The starting design was a 65-residue minibinder that lay with its fourth strand paired along a strand of its target, the SusC outer membrane protein of Algibacter lectus.

Target sequence: MHSNFYSYYEKDIDDRLSKERGMKFKMRRNCHIKDLNFNITSNDFKSLKFRVNFYKIKDGFPTDFIVKKNIVFEIKDNFLGWFKVDLEPYEIFFNKEIEEVAVTIQWLESVKANEKSKYFAISTATSPTHTAYFREKSMDNWNKGGQNLSFYLNAMCE

Starting binder sequence: MEKVIREVRKKYPNAKAKVTELQQGNTLLTLRGEKNGEKMVKHFFYKKGSDEPVEVLLFRDDDDD

This is the structural model for those sequences.
């Protein structure tokens, strides 16, 4: 099996999509993360699975993975609106000395609702003071843009 | 829709617009541009019967770019 060909071929025609999108958060205090929330505006899928990833930020981009727990969640039945991912079971704590983290969702699996299923969309706004990150697969370089995704974290902070 | 295109073109004068019909009568406006090596892609979602867009970040099943 040719690994480069296999990976490329899987990306082009398989529902295993590594597309990853997220946002920078500043850690001004020591925080215990309770949940991640985002607003879904379009959803063509009977089901979707995502992983929540947390990264350190270096030179303005996500770098090292900083939560090693496998945080997977599922969205079902073309759900629209605000979706909450409960993070309390994972006991996620950040010290303020980390300064900044990237929080992302990474597309793992999908089941199309019909043959025309193509899009899943999260609301955002252009912002000069916020940073969104995105890449098309887990080995790609990151891209960034000035967007305030509807991502927010609830946290108990000191 | 023309208002959004005009506003984006203030910063990216040559931004190209693509309109995609979505399911349930919804519409997606995609704007792509580049200025000084800085690439921009913006997506705007229009719910059926509304002329007020919501800017969105997409996860797309097929590669479009």
């Amino acid at each position: 099996m040719h690994s480069n060909f296999y990976s490329y071929y899987e990306k082009d025609i398989d529902d295993r999509l590594s597309k990853e999108r997220g946002m920078k958060f500043k850690m001004r205090r020591n925080c215990h993360i309770k949940d991640l929330n985002f607003n879904i505006t379009s959803n063509d899928f009977k089901s979707l699975k995502f992983r929540v990833n947390f990264y350190k930020i270096k030179d303005g981009f996500p770098t090292d993975f900083i939560v090693k727990k496998n945080i997977v969640f599922e969205i079902k039945d073309n759900f629209l609106g605000w979706f909450k991912v409960d993070l309390e079971p994972y006991e996620i704590f950040f010290n303020k000395e980390i300064e900044e983290v990237a929080v992302t969702i990474q597309w793992l699996e999908s089941v199309k609702a019909n043959e025309k299923s193509k899009y899943f969309a999260i609301s955002t706004a252009t912002s000069p003071t916020h940073t969104a990150y995105f890449r098309e697969k887990s080995m790609d370089n990151w891209n960034k843009g000035g967007q305030n995704l509807s991502f927010y974290l609830n946290a108990m902070c000191e | 829709m023309e208002k959004v295109i005009r506003e984006v073109r203030k910063k990216y004068p040559n931004a190209k617009a693509k309109v995609t019909e979505l399911q349930q009568g919804n519409t997606l406006l995609t704007l792509r541009g580049e200025k000084n090596g800085e690439k921009m892609v913006k997506h705007f979602f229009y719910k059926k019967g509304s002329d007020e867009p919501v800017e969105v970040l997409l996860f797309r099943d097929d590669d479009d770019d």

All structures and effects described here were computed rather than measured.

Binder residues Glu55, Leu57, Phe59 and Asp61 made backbone hydrogen bonds with target Thr124, Ile122, Phe120 and Lys118, respectively. The binder's other strands added contacts alongside this pairing. Each mutant was built on the running best binder, initially the starting design.

The predicted effect of p.Val54Tyr with p.Phe59Val on affinity was severely detrimental. Binder Val54 had rested against target Ser123, and Phe59 among target Lys19, Arg21, Phe50, Ile105, Trp107 and Phe120. The mutant could not be placed reliably. Valine probably left this largely hydrophobic site underfilled, although the bulky tyrosine may have contributed.

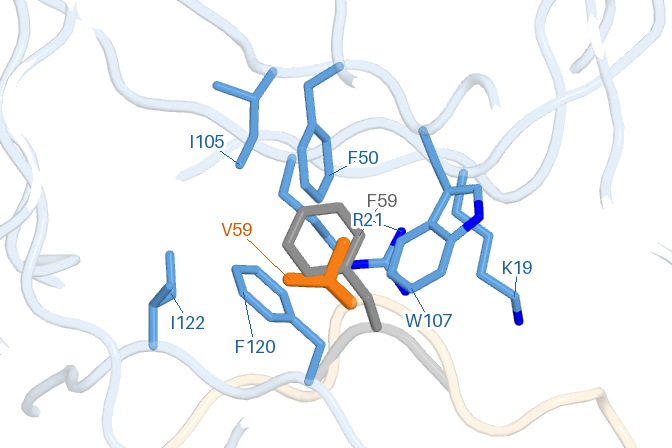
The p.Phe59Val site, with the old side chain gray, the new one orange, and target residues, including Phe50, Trp107 and Phe120, blue. Throughout, dashed lines are the polar contacts of just the one model drawn; the text follows the consensus of the predictions, so the two can differ.

Consider p.Leu22Met with p.Asp65Asn. Relative to the running best, predicted affinity was raised, and both were carried forward. Binder Met22 lay against target Tyr119 as leucine had, and position 65 had no stable contact before or after. Binder Arg60 gained a backbone hydrogen bond to target Lys19, but the contacts at the mutated sites did not explain the improvement.

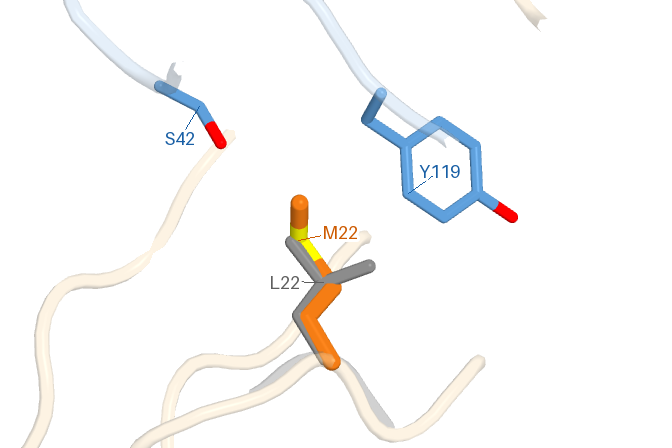
The p.Leu22Met site with target Ser42 and Tyr119.

The mutant carrying p.Phe45Leu and p.Leu57Lys was expected to bind far less avidly than the running best. Binder Phe45 had touched target Ser42, and Leu57 had touched target Arg21 and Leu149. No dependable complex emerged, perhaps because lysine brought positive charge beside an arginine and a hydrophobic side chain, though the mutations were not separated.

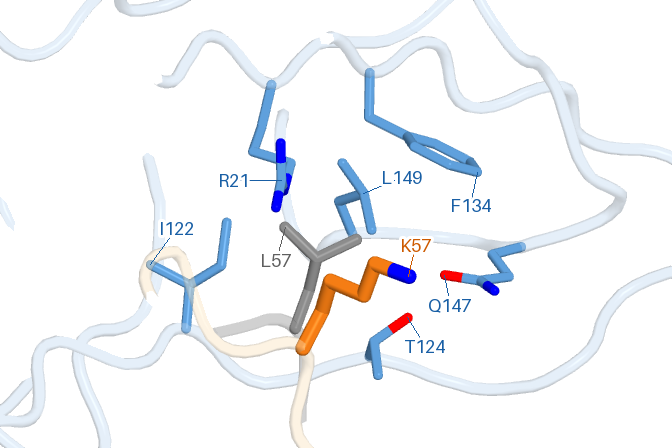
The p.Leu57Lys site with target Arg21, Ile122 and Leu149.

When p.Leu58Tyr, p.Phe59Lys and p.Asp63Asn were introduced, the computed verdict for binding was severe impairment. Binder Leu58 had lain against target Tyr119, while Asp63 had no regular partner. The mutant's placement was uncertain. Putting a charge where the Phe59 ring had sat was a plausible, but not isolated, cause.

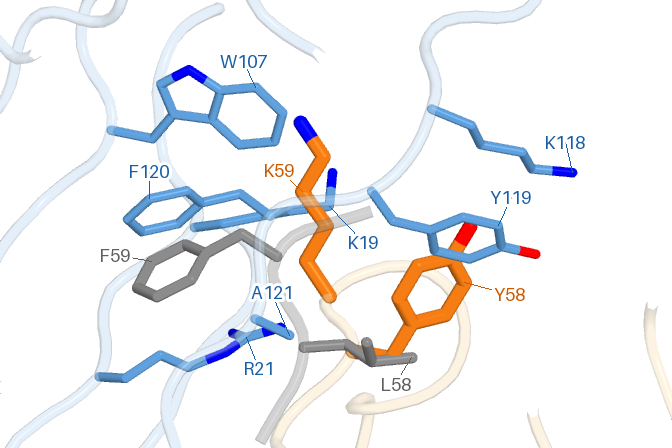
The p.Phe59Lys and p.Leu58Tyr sites, overlaid on the earlier pose, with target Trp107, Tyr119 and Phe120.

The modelled effect of p.Gln23Ser, p.Leu57Phe and p.Arg60Asp on affinity was strongly detrimental. Binder Gln23 had hydrogen-bonded to target Asp44 and Asn114, and Arg60 had leaned on target Lys118 and Tyr119. With no credible pose to inspect, shorter reach at 23, added bulk at 57 and reversed charge at 60 all remained possible causes.

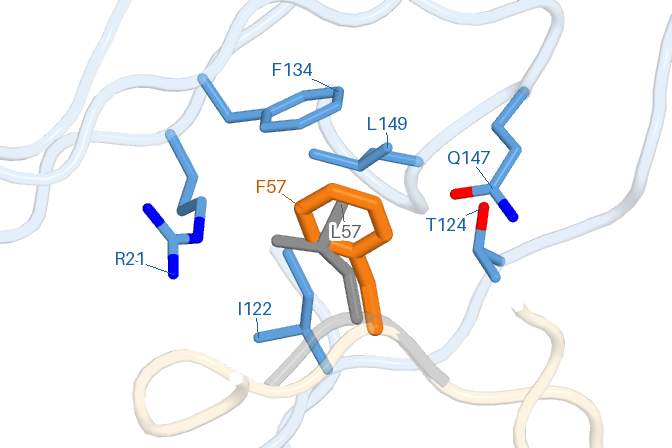
The p.Leu57Phe site with target Arg21, Ile122 and Leu149.

Consider p.Glu55Lys. Predicted affinity was greatly lowered. Binder Glu55 had packed against target Thr124 and Ala125 and hydrogen-bonded to target Thr126, including its backbone. The lysine side chain cannot accept hydrogen bonds and carries the opposite charge, which may explain why the mutant found no well-defined position.

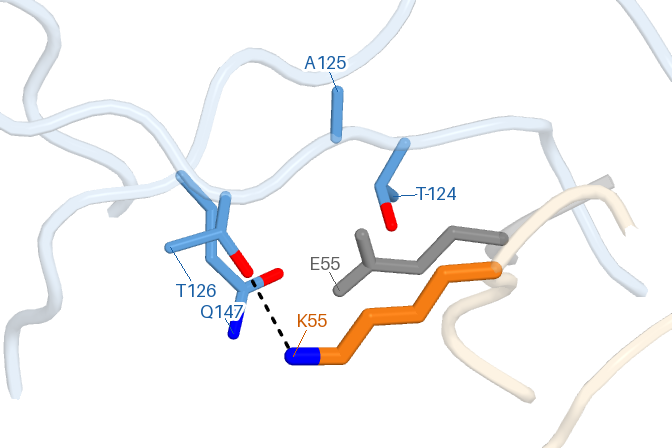
The p.Glu55Lys site with target Thr124, Ala125 and Thr126.

The p.Glu55Gln mutant was predicted to bind about as well as the running best, and was not retained. Glutamine preserved the contacts with target Thr124, Ala125 and Thr126. This suggested that the site needed a suitably placed hydrogen-bond acceptor more than a negative charge.

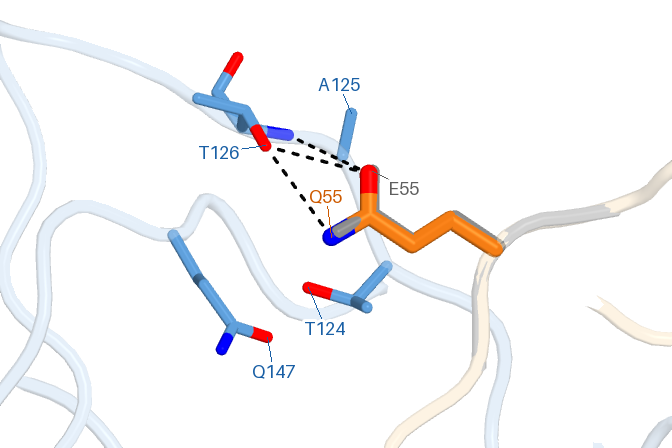
The p.Glu55Gln site with target Thr124, Ala125 and Thr126.

With p.Gln23Met, the computed verdict for binding was impairment. Methionine rested against target Asp44 but lost glutamine's hydrogen bonds to target Asp44 and Asn114 and its packing against target Lys116. Similar size apparently could not substitute for an amide at this polar site.

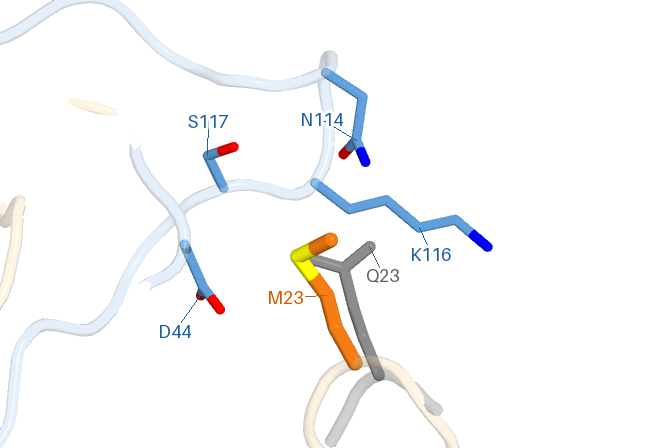
The p.Gln23Met site with target Asp44, Asn114 and Lys116.

The predicted effect of p.Lys42His on affinity was detrimental. Binder Lys42 had hydrogen-bonded to target Thr126, whereas histidine only grazed target Thr126 and Gln147, probably because it was shorter and less flexible. Binder Glu55 also lost its packing against target Ala125.

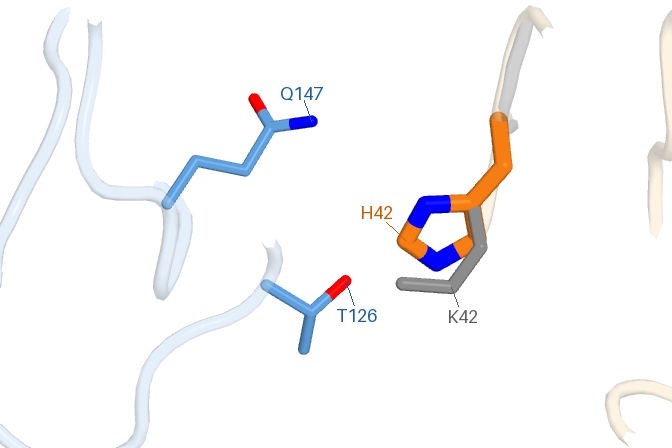
The p.Lys42His site with target Thr126 and Gln147.

Consider p.Gln23Arg, p.Phe45Thr and p.Phe59Asp together. Modelled affinity fell far below that of the running best, and no reliable pose was found. Burying aspartate in the site of binder Phe59 would be costly, but disturbed contacts from positions 23 and 45 to target Asp44, Asn114 and Ser42 could also have mattered.

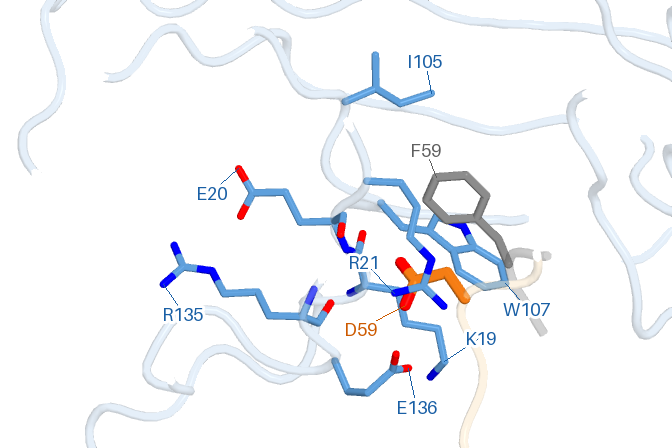
The p.Phe59Asp site, overlaid on the earlier pose, with target Arg21, Ile105 and Trp107.

The mutant combining p.Val56Gln, p.Phe59Trp and p.Asp61Gln was expected to bind much less avidly. Binder Val56 had nestled against target Thr41, Ala121 and Ile122, and Asp61 against target Trp107 and Lys118. The new contacts could not be established. Tryptophan may have been too large, or glutamine too long and polar for the valine site.

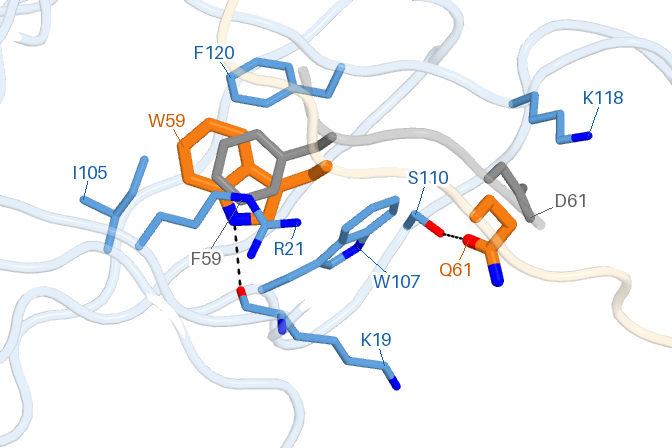
The p.Phe59Trp and p.Asp61Gln sites with target Trp107, Lys118 and Phe120.

When p.Gln23Asn and p.Glu55Ser were introduced, the predicted verdict for binding was severe impairment. The binder had no convincing placement. Both replacements were polar but shorter, so they may have failed to reach target Asp44 and Asn114 from position 23, and target Thr126 from position 55.

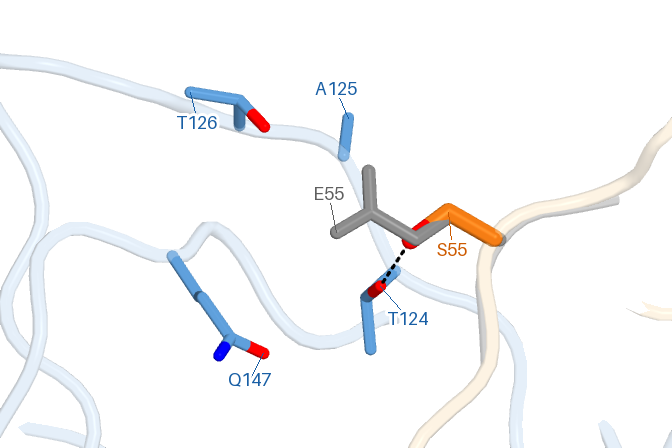
The p.Glu55Ser site with target Thr124, Ala125 and Thr126.

For p.Asp61Leu, essentially no effect on affinity was expected, and the running best stood. Leucine kept the contacts with target Trp107 and Lys118, including the backbone pairing, and added packing against the target's Phae45 and Lys112. Broader contact thus brought no evident advantage.

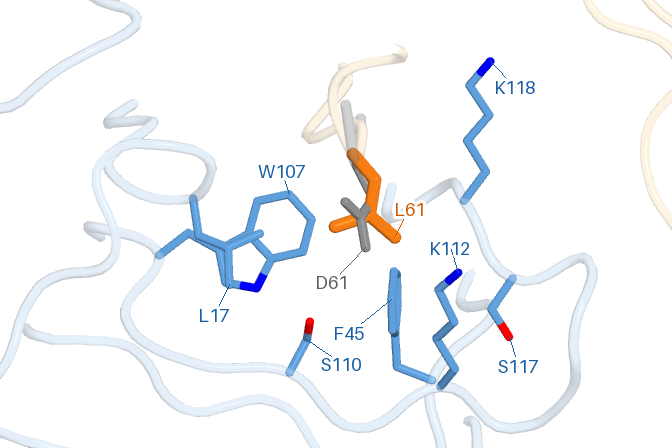
The p.Asp61Leu site with target Phe45, Trp107, Lys112 and Lys118.

Consider p.Val4Thr with p.Val54Ile. Predicted affinity was neither appreciably raised nor lowered, and the pair was not kept. Position 4, in the binder's helix, made no lasting target contact in either form. Binder Ile54 merely brushed target Thr41 and Ser123, where valine had packed against the latter, suggesting some tolerance for conservative change.

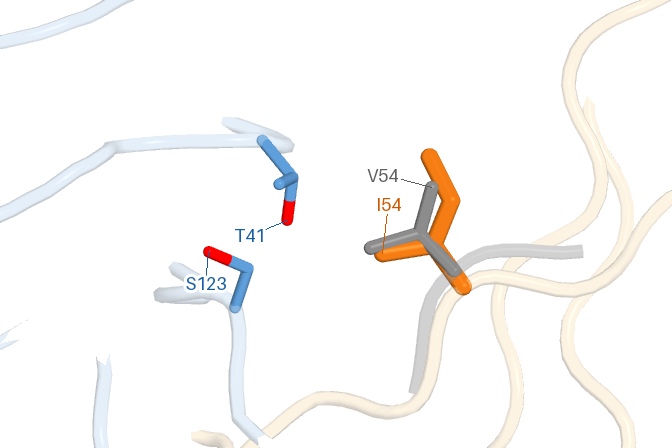
The p.Val54Ile site with target Thr41 and Ser123.

The mutant bearing p.Glu55Gln, p.Leu57Ile and p.Arg60Phe was predicted to bind more avidly than the running best, and replaced it. Binder Gln55 preserved glutamate's contacts, and Ile57 kept leucine's while adding packing against target Ile122. Binder Phe60 lay against target Lys19 and Tyr119, giving up arginine's contact with target Lys118 and backbone hydrogen bond to Lys19. Binder Asp61 lost touch with target Trp107. Since p.Glu55Gln alone had been neutral, the gain probably came from nonpolar packing at 57, 60 or both.

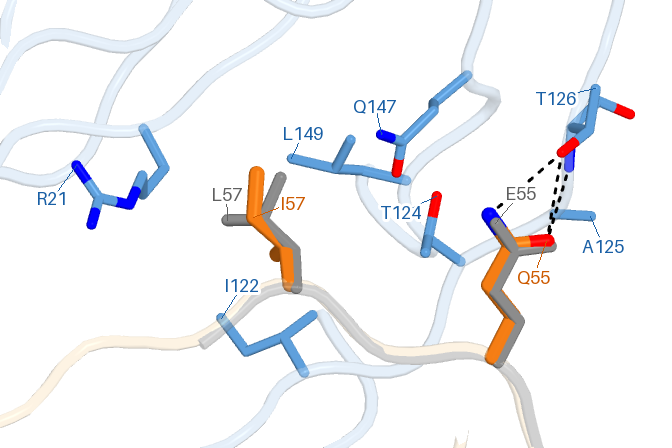
The p.Glu55Gln and p.Leu57Ile sites with target Ile122, Thr124, Thr126 and Leu149.

When p.Asp62Gly was introduced, the computed verdict for binding was improvement, and the mutation was carried forward. Binder Asp62 had formed a salt bridge with target Lys19, which glycine scarcely reached. However, binder Phe60 and Asp63 gained backbone hydrogen bonds to target Lys19 and Lys118, respectively, while Gln23 lost one to the backbone of target Lys116. Glycine's flexibility may have let the loop settle well enough to outweigh the losses.

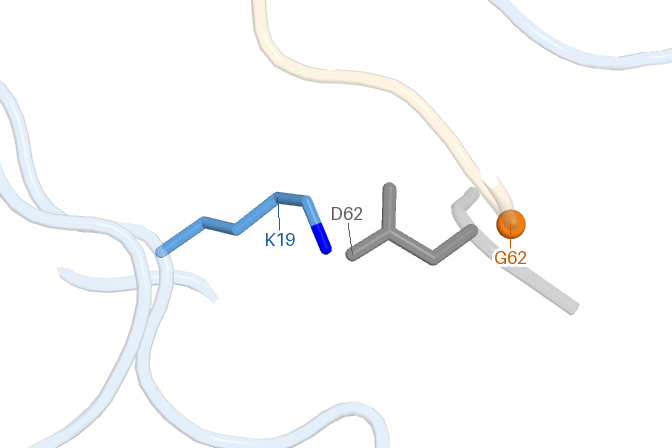
The p.Asp62Gly site with target Lys19.

The modelled effect of p.Phe45Ala with p.Val56Phe on affinity was strongly detrimental. Binder Phe45 had covered target Thr41 and Ser42, beside the site of Val56. No trustworthy pose remained. Removing one ring may have left a gap, while adding the other may have crowded target Ala121 and Ile122.

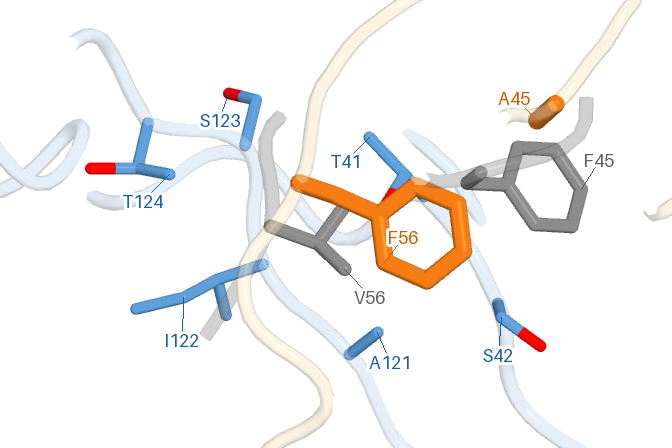
The p.Val56Phe and p.Phe45Ala sites with target Thr41, Ser42, Ala121 and Ile122.

Consider p.Ile57Arg. Relative to the running best, predicted affinity was sharply lowered. Isoleucine had fitted against target Arg21, Ile122 and Leu149, whereas the mutant could not be positioned with confidence. This single mutation supported the inference that a long, positively charged side chain did not suit the site.

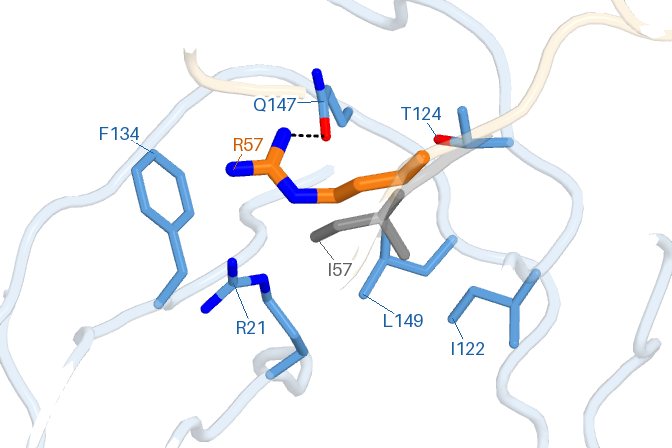
The p.Ile57Arg site with target Arg21, Ile122 and Leu149.

The best design overall carried p.Leu22Met, p.Glu55Gln, p.Leu57Ile, p.Arg60Phe, p.Asp62Gly and p.Asp65Asn. It was predicted to bind far better than the starting design, through a confidently modelled interface. In that complex, binder Asp61 also formed a salt bridge with target Lys112, and binder Asn65 hydrogen-bonded to target Tyr119.

Final binder sequence: MEKVIREVRKKYPNAKAKVTEMQQGNTLLTLRGEKNGEKMVKHFFYKKGSDEPVQVILFFDGDDN

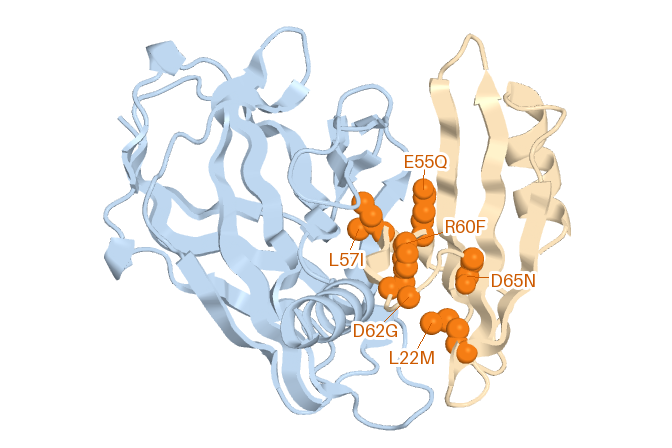
The whole final complex, with the target pale blue, the binder pale orange, and side chains that differ from the start as orange spheres.

The predictions favored a binder whose residues 55 to 61 paired with the target backbone from Thr124 to Lys118. Along that stretch, they favored glutamate or glutamine at 55, a compact valine at 56, isoleucine or leucine at 57, and phenylalanine at 59 in the target's hydrophobic cluster, although 56 and 59 were changed only alongside other positions. Glycine was favored at 62, while binder Met22 and Phe60, both against target Tyr119, were supported only in combinations. On the flanks, binder Gln23 and Lys42 supplied hydrogen bonds worth keeping. The predictions most clearly disfavored lysine at 55 and arginine at 57, followed by methionine at 23 and histidine at 42, and every combination that replaced binder Phe45, Val56 or Phe59 fared far worse.